Editing a minibinder against a DUF1508 protein

The target is a DUF1508 domain-containing protein from Roseobacteraceae.

Target sequence: MDGAAKVVDSSLSQAVYVDGFVFDVFIYRLDGDATWTLEVVDEVGGAHIWTTDFASDLDALAAAQTAIRKVGPVAFMSDDGEPTAS

Starting binder sequence: QAESPAARLERWLREQERILGERRAAREIRGIRMDYIREHENFLRRLREKGELTEEDEEELEEYEEIKAVLYIFIKETYRRWRAAQ

Structure prediction before any mutation:
């Protein structure tokens, strides 16, 4: 068998709109994992994947919203790579 | 006999990573993941309209889940490897 795990998508995965920009928030885990991965894909296709996982999907969603709103959508899209607490 | 679609995809993805490098491969594969998610949703909609599930339909559903997992894992791991090398 291929050994591939099944992905469990959180029901909290959603599009988040800030100042007319759209961010696709993906919150997911592998079946059997205890923690959630947070990935945000911005409007221009940039990926922002947190290197740490979250104990709950609610915490992951809050982290995404906080990062986008605190930094601002344009500055968030201008950051390269790993999201920070900017 | 025939290699499973998921196993074929895993081999192809490793080749893409070798050719393009980690950052670009992850970016290109995110687009493929989005297309695949849409195709999966279209397939589910067609099944609901048909009203019955055949054995072939159930096998195709499982294939969609396997391929989705391969794409999600590849994107996450490849992005995180790229980030770690920065």
């Amino acid at each position: 068998m291929d050994g591939a795990a099944k992905v469990v998508d959180s029901s909290l995965s959603q599009a988040v709109y800030v100042d007319g920009f759209v961010f696709d928030v993906f919150i997911y885990r592998l079946d059997g994992d205890a923690t959630w991965t947070l990935e945000v894909v911005d409007e221009v296709g940039g990926a922002h994947i947190w290197t740490t996982d979250f104990a709950s999907d609610l915490d992951a969603l809050a982290a995404a919203q906080t990062a986008i709103r605190k930094v601002g959508p344009v500055a968030f899209m201008s950051d390269d790579g790993e999201p920070t607490a900017s | 006999q025939a290699e499973s679609p998921a196993a074929r995809l895993e081999r192809w993805l490793r080749e893409q990573e070798r050719i393009l490098g980690e950052r670009r491969a992850a970016r290109e594969i995110r687009g493929i993941r989005m297309d695949y998610i849409r195709e999966h949703e279209n397939f589910l909609r067609r099944l609901r309209e048909k009203g019955e599930l055949t054995e072939e339909d159930e096998e195709e559903l499982e294939e969609y889940e396997e391929i989705k997992a391969v794409l999600y894992i590849f994107i996450k791991e490849t992005y995180r490897r790229w980030r770690a090398a920065q």

The structures and the effect of each sequence change are inferred by computation, not measured.

Round 1 makes the edit Arg33Val in the binder's second helix, where the arginine forms a salt bridge with Glu39 on a target strand. Under this edit, predicted binding is far worse. The variant cannot be placed on the target with confidence, so its contacts are unknown. Valine is short and uncharged, and the loss of the ion pair is the likely cause. The starting design remains the parent sequence, the best design so far and the one to which new edits are applied.

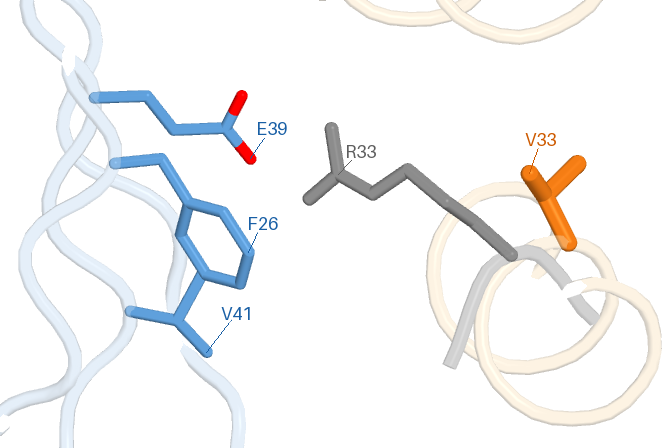
Arg33Val laid onto the earlier design's pose, with the old side chain gray, the new one orange, and target Phe26, Glu39 and Val41 blue. Throughout, dashed lines are the polar contacts of just the one model drawn; the text follows the consensus of the predictions, so the two can differ.

Round 2 tries Ile73Val in the third helix, where the isoleucine rests against Leu30 on a target strand. In the modelled complex, the variant binds more favorably than the parent sequence. Valine keeps that contact, and binder Arg27 gains a hydrogen bond to the backbone of target Val44. A side chain shorter by one carbon may let the helix settle more comfortably against the strand. The edit is carried forward.

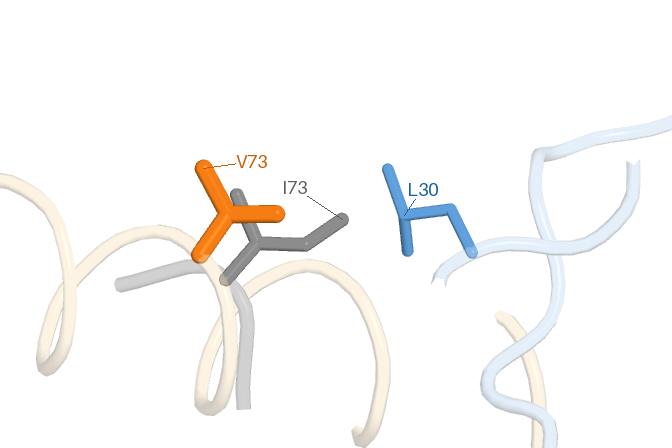
Ile73Val beside target Leu30.

Round 3 combines Arg48Glu in the second helix with Ala69Val and Lys76Arg in the third. Binder Arg48 has no lasting contact with the target, while Ala69 touches target Ala5 and Lys76 lies against target Thr37. The predicted outcome is a complex of about the same stability. Glu48 stays unengaged, Val69 meets target Lys6, and Arg76 adds a hydrogen bond to Thr37. Binder Tyr79 loses its hydrogen bond to the backbone of target Ala47, so gains and losses may cancel. The edits are set aside.

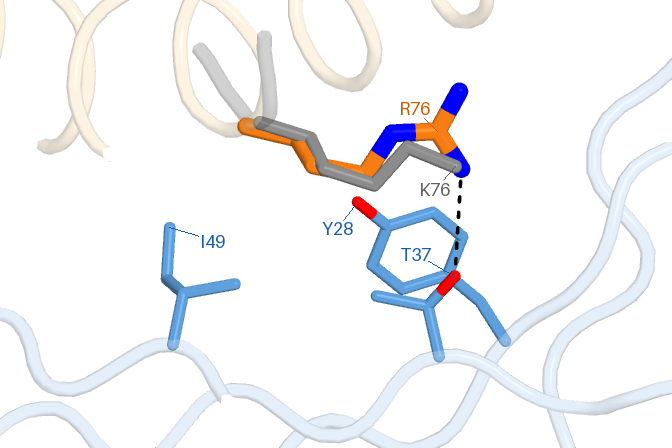
Lys76Arg with target Tyr28, Thr37 and Ile49.

Round 4 repeats Ala69Val and Lys76Arg, now with Met34Arg, which replaces a second-helix methionine lying on target Phe26. This binder is a comparable predicted hit to the parent sequence, which stands. Val69 reaches target Lys6 and Leu30, and Arg76 again bonds to target Thr37, but Arg34 leaves Phe26 and binder Tyr79 parts from target Ala47. Once more, contacts seem to be traded with no net benefit.

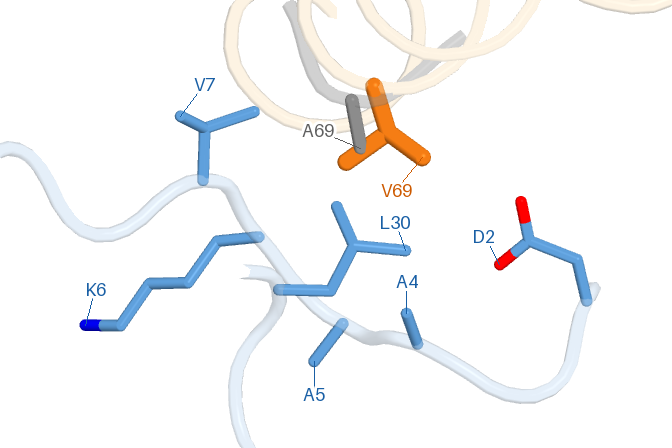
Ala69Val among target residues including Ala5, Lys6, Val7 and Leu30.

Round 5 makes the edit Val73Tyr, at the position facing target Leu30. Against the parent sequence, it is predicted to give a poorer binder, and it is dropped. The ring touches target Val7 and Tyr28 as well as Leu30, yet binder Arg27 and Tyr79 lose their hydrogen bonds to the target backbone. With valine ahead of both isoleucine and tyrosine, it appears that bulk here disturbs the fit elsewhere.

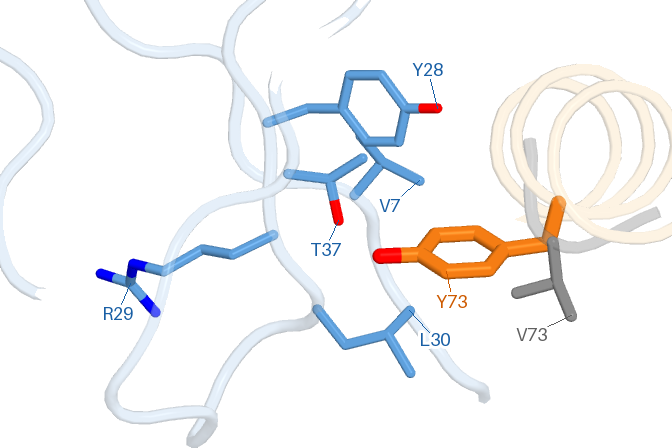
Val73Tyr with target Val7, Tyr28, Arg29, Leu30 and Thr37.

Round 6 reverses a charge in the third helix with Glu66Lys, where the glutamate touches target Ala4. Applied to the parent sequence, the edit is computed to be roughly neutral for binding, and it is not kept. Lysine holds the same contact, while binder Arg27 loses its bond to target Val44. An alanine side chain has no charge, which may explain the indifference.

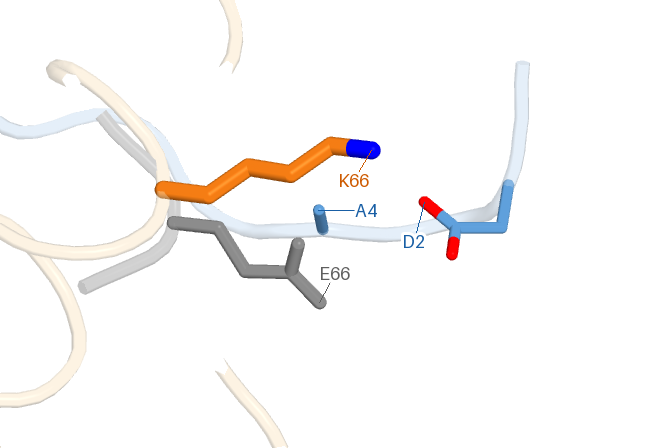
Glu66Lys near target Asp2 and Ala4.

Round 7 replaces the same glutamate, beside target Ala4, through Glu66Arg. Under this edit, predicted binding is essentially unaffected. Arginine also touches Ala4, while binder Arg27 and Tyr79 let go of target Val44 and Ala47, respectively. The position seems to accept either charge. The same backbone bonds disappear in round 5, so their loss alone is unlikely to explain that result. Glu66 stays.

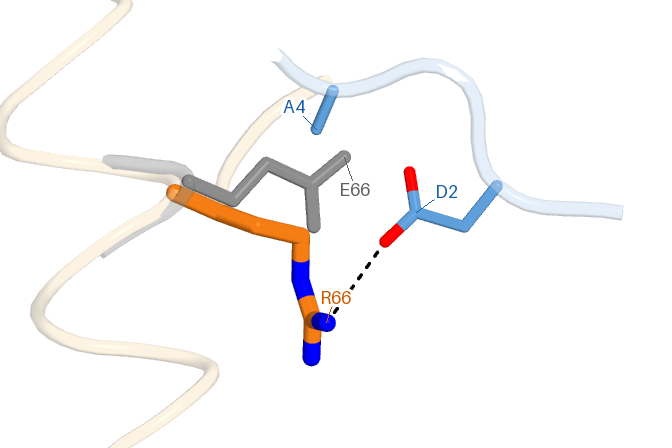
Glu66Arg near target Asp2 and Ala4.

Round 8 tries Glu65Trp at the neighboring position, where the glutamate lies against Lys6 in a target loop. In the modelled complex, the variant binds far less favorably than the parent sequence, and it is discarded. No reliable binding arrangement emerges, so contacts cannot explain the result. Plausibly, a large neutral ring fits badly where an acidic side chain sat beside a lysine.

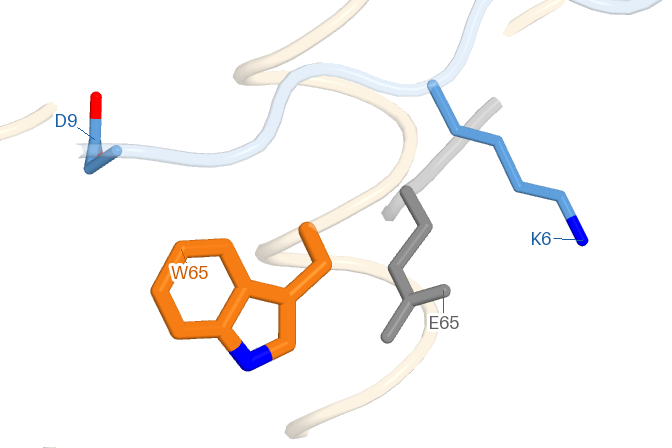
Glu65Trp with target Lys6 and Asp9.

Round 9 joins Ile37Asp to Ala69Val and Lys76Arg. Binder Ile37, in the second helix, makes no persistent target contact, and the other two residues touch target Ala5 and Thr37, respectively. The predicted outcome is a more stable complex. Val69 spans target Ala5, Lys6 and Leu30, Arg76 hydrogen-bonds to Thr37, and binder Trp82 settles on target Gly81, although binder Arg27 and Met34 lose their contacts with target Val44 and Phe26.

Valine probably fills space that alanine leaves open, and arginine offers more reach and more hydrogen-bond donors than lysine. Yet the same pair brings no net gain in rounds 3 and 4, and Asp37 does not engage the target, so the credit belongs to the combination. All three edits enter the parent sequence.

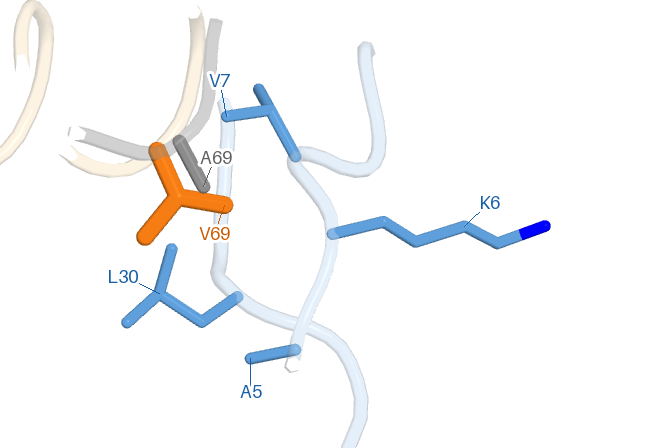
Ala69Val with target Ala5, Lys6, Val7 and Leu30.

Round 10 places one edit in each helix: Pro5Ala, Glu28Leu and Arg83Leu. The proline and glutamate have no regular target partner, and the arginine only grazes target Thr51. This binder is a weaker predicted hit than the parent sequence and is not retained. Leu83 sits more fully against Thr51, while Ala5 and Leu28 of the binder remain out of contact. The contacts do not explain the decline, and no single edit can be blamed.

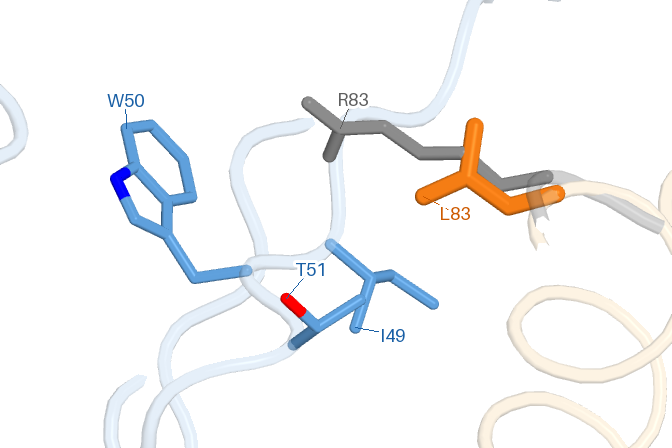
Arg83Leu beside target Ile49, Trp50 and Thr51.

Round 11 makes the edit Arg23Lys in the second helix, where the arginine lies along Glu82 of a target loop and forms a salt bridge with it. Against the parent sequence, the edit is predicted to leave binding much the same. Lysine instead hydrogen-bonds to the backbone of target Asp80, and binder Arg27 regains its bond to target Val44, which may make up for the lost bridge. Arg23 is kept.

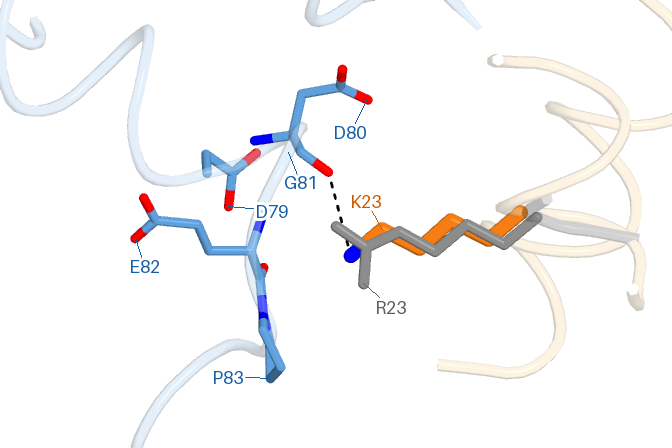
Arg23Lys with the target segment from Asp79 to Pro83.

Round 12 combines Val69Ala, Arg76Lys and Trp82Tyr in the third helix. The valine touches target Ala5, Lys6 and Leu30, the arginine bonds to target Thr37, and the tryptophan covers target Gly81. Applied to the parent sequence, these edits are expected to disfavor binding, and they are dropped. Ala69 reaches only Ala5, Lys76 touches Thr37 without the hydrogen bond, and Tyr82 finds no stable partner. Each position gives something up, so any or all may contribute.

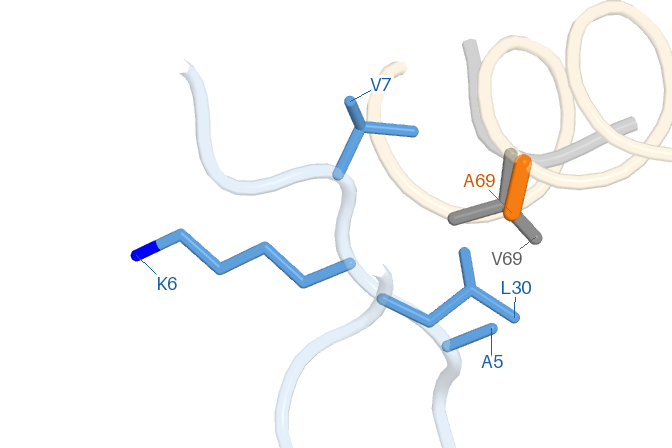
Val69Ala with target Ala5, Lys6, Val7 and Leu30.

Round 13 tries Glu65Asp, Glu66Lys and Arg83Glu along the same helix. Binder Glu65 touches target Lys6, Glu66 now has no consistent contact, and Arg83 brushes target Thr51. Under these edits, predicted binding is about the same, and the parent sequence stands. Asp65 keeps the Lys6 contact, Lys66 stays free and Glu83 rests on Thr51, while binder Trp82 leaves target Gly81. Set beside round 8, this suggests that position 65 accepts a shorter acid much more readily than a bulky aromatic.

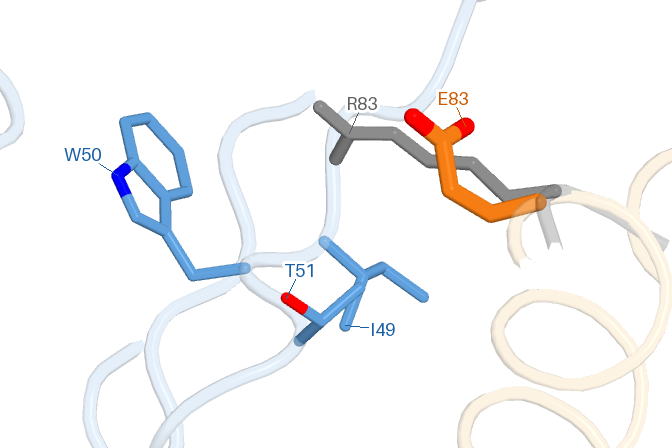
Arg83Glu beside target Ile49, Trp50 and Thr51.

Round 14 makes the edit Glu59Arg at a third-helix position outside the interface. In the modelled complex, the variant binds about as favorably as the parent sequence, and it is not adopted. Arginine makes no lasting target contact either, which probably explains the tolerance. Binder Trp82 again leaves target Gly81, so that contact appears dispensable.

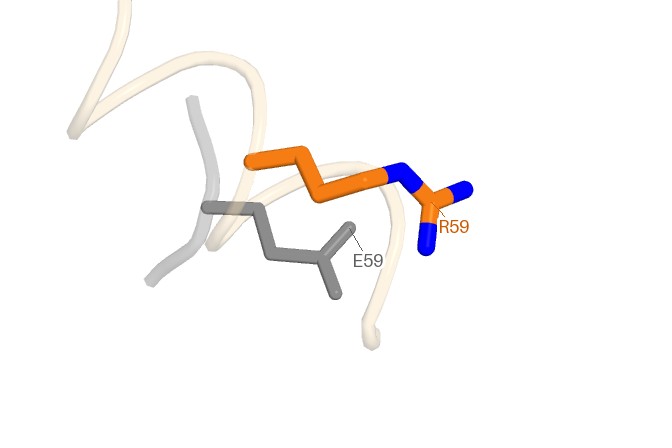
Glu59Arg, with no target residue near enough to be drawn.

Round 15 tries Arg30Trp in the second helix, where the arginine hydrogen-bonds to the backbone of target Gly45 and lies against target Ala47. The predicted outcome is a less stable complex. Tryptophan keeps the Ala47 contact, touches target Val41 and hydrogen-bonds to target Glu39, but the Gly45 bond is gone. A rigid neutral ring seems a poor substitute for a flexible cation that reaches the strand's backbone near an acidic residue. Arg30 stays.

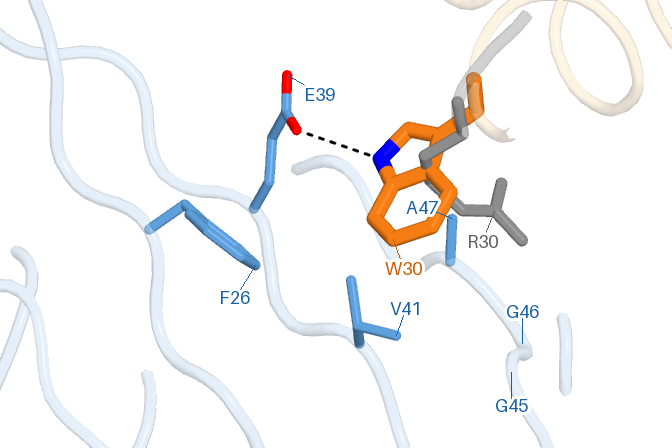
Arg30Trp among target residues including Glu39, Val41, Gly45 and Ala47.

Round 16 combines Lys68Val, Tyr72Trp and Ile75Thr in the third helix. The tyrosine lies on target Val7 and Tyr28, while the lysine and isoleucine only skim target Val7 and Ile49, respectively. This binder is a far weaker predicted hit than the parent sequence and is discarded. Val68 rests on Val7, Trp72 keeps the tyrosine's partners and adds target Phe26, and Thr75 loses touch with the target. Elsewhere, binder Met34 regains Phe26 and Trp82 leaves target Gly81. These contacts do not account for so large a fall. The larger ring may strain the fit, or the new valine and threonine may weaken the helix, but the edits cannot be separated.

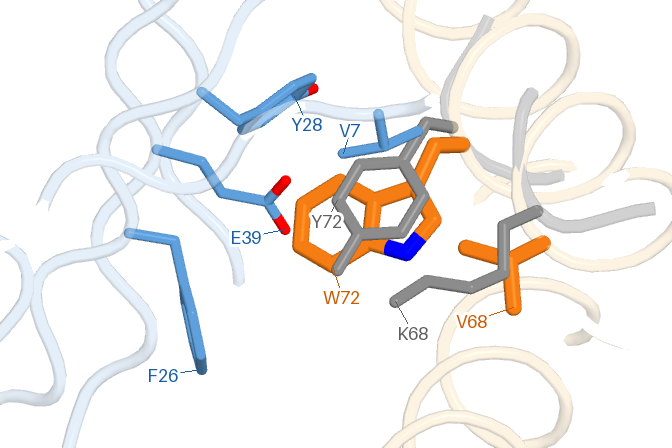
Tyr72Trp and Lys68Val with target Val7, Phe26, Tyr28 and Glu39.

The best design overall is the parent sequence established in round 9, carrying Ile37Asp, Ala69Val, Ile73Val and Lys76Arg. It is predicted to bind far better than the starting design, and its interface is modelled with confidence.

Final binder sequence: QAESPAARLERWLREQERILGERRAAREIRGIRMDYDREHENFLRRLREKGELTEEDEEELEEYEEIKVVLYVFIRETYRRWRAAQ

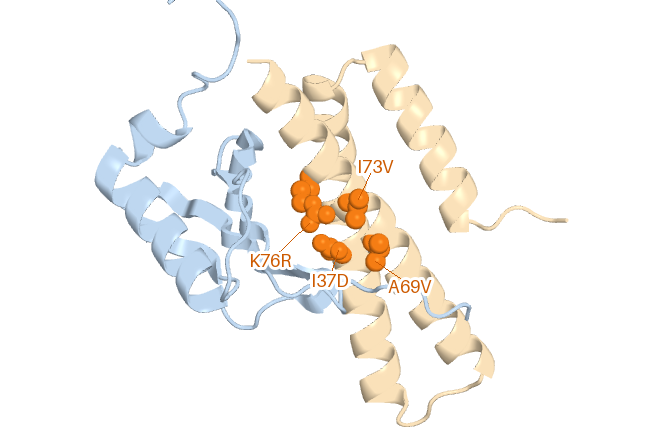
The whole final complex, with the target pale blue, the binder pale orange, and the side chains that differ from the start as orange spheres.

Against this target, the predictions favor a binder with long, positively charged side chains on its second helix. Arg33 pairs with target Glu39, and Arg30 reaches the backbone of target Gly45. Position 23, facing the target's acidic loop around Glu82, accepts arginine or lysine.

On the third helix, they favor compact hydrophobic side chains around target Leu30: valine at 73, and valine at 69 as part of a set with Asp37 and with Arg76, which bonds to target Thr37. An acidic residue suits position 65, beside target Lys6. Binder Tyr72 covers target Val7 and Tyr28. Binder Tyr79 lies on target His48 and Ile49, and binder Arg80 bonds to the backbone of target Trp50, touches Thr51 and pairs with Asp53, though no round tests either position. Positions 59 and 66 tolerate a reversal of charge.

The predictions argue against a short neutral residue at 33, large aromatic rings at 30, 65 or 73, and the joint edit of Lys68Val, Tyr72Trp and Ile75Thr. They also disfavor the combinations tried in rounds 10 and 12. Several bulky replacements touch more of the target and still lower predicted binding, so a side chain's fit in size and charge is a better guide here than how much it touches.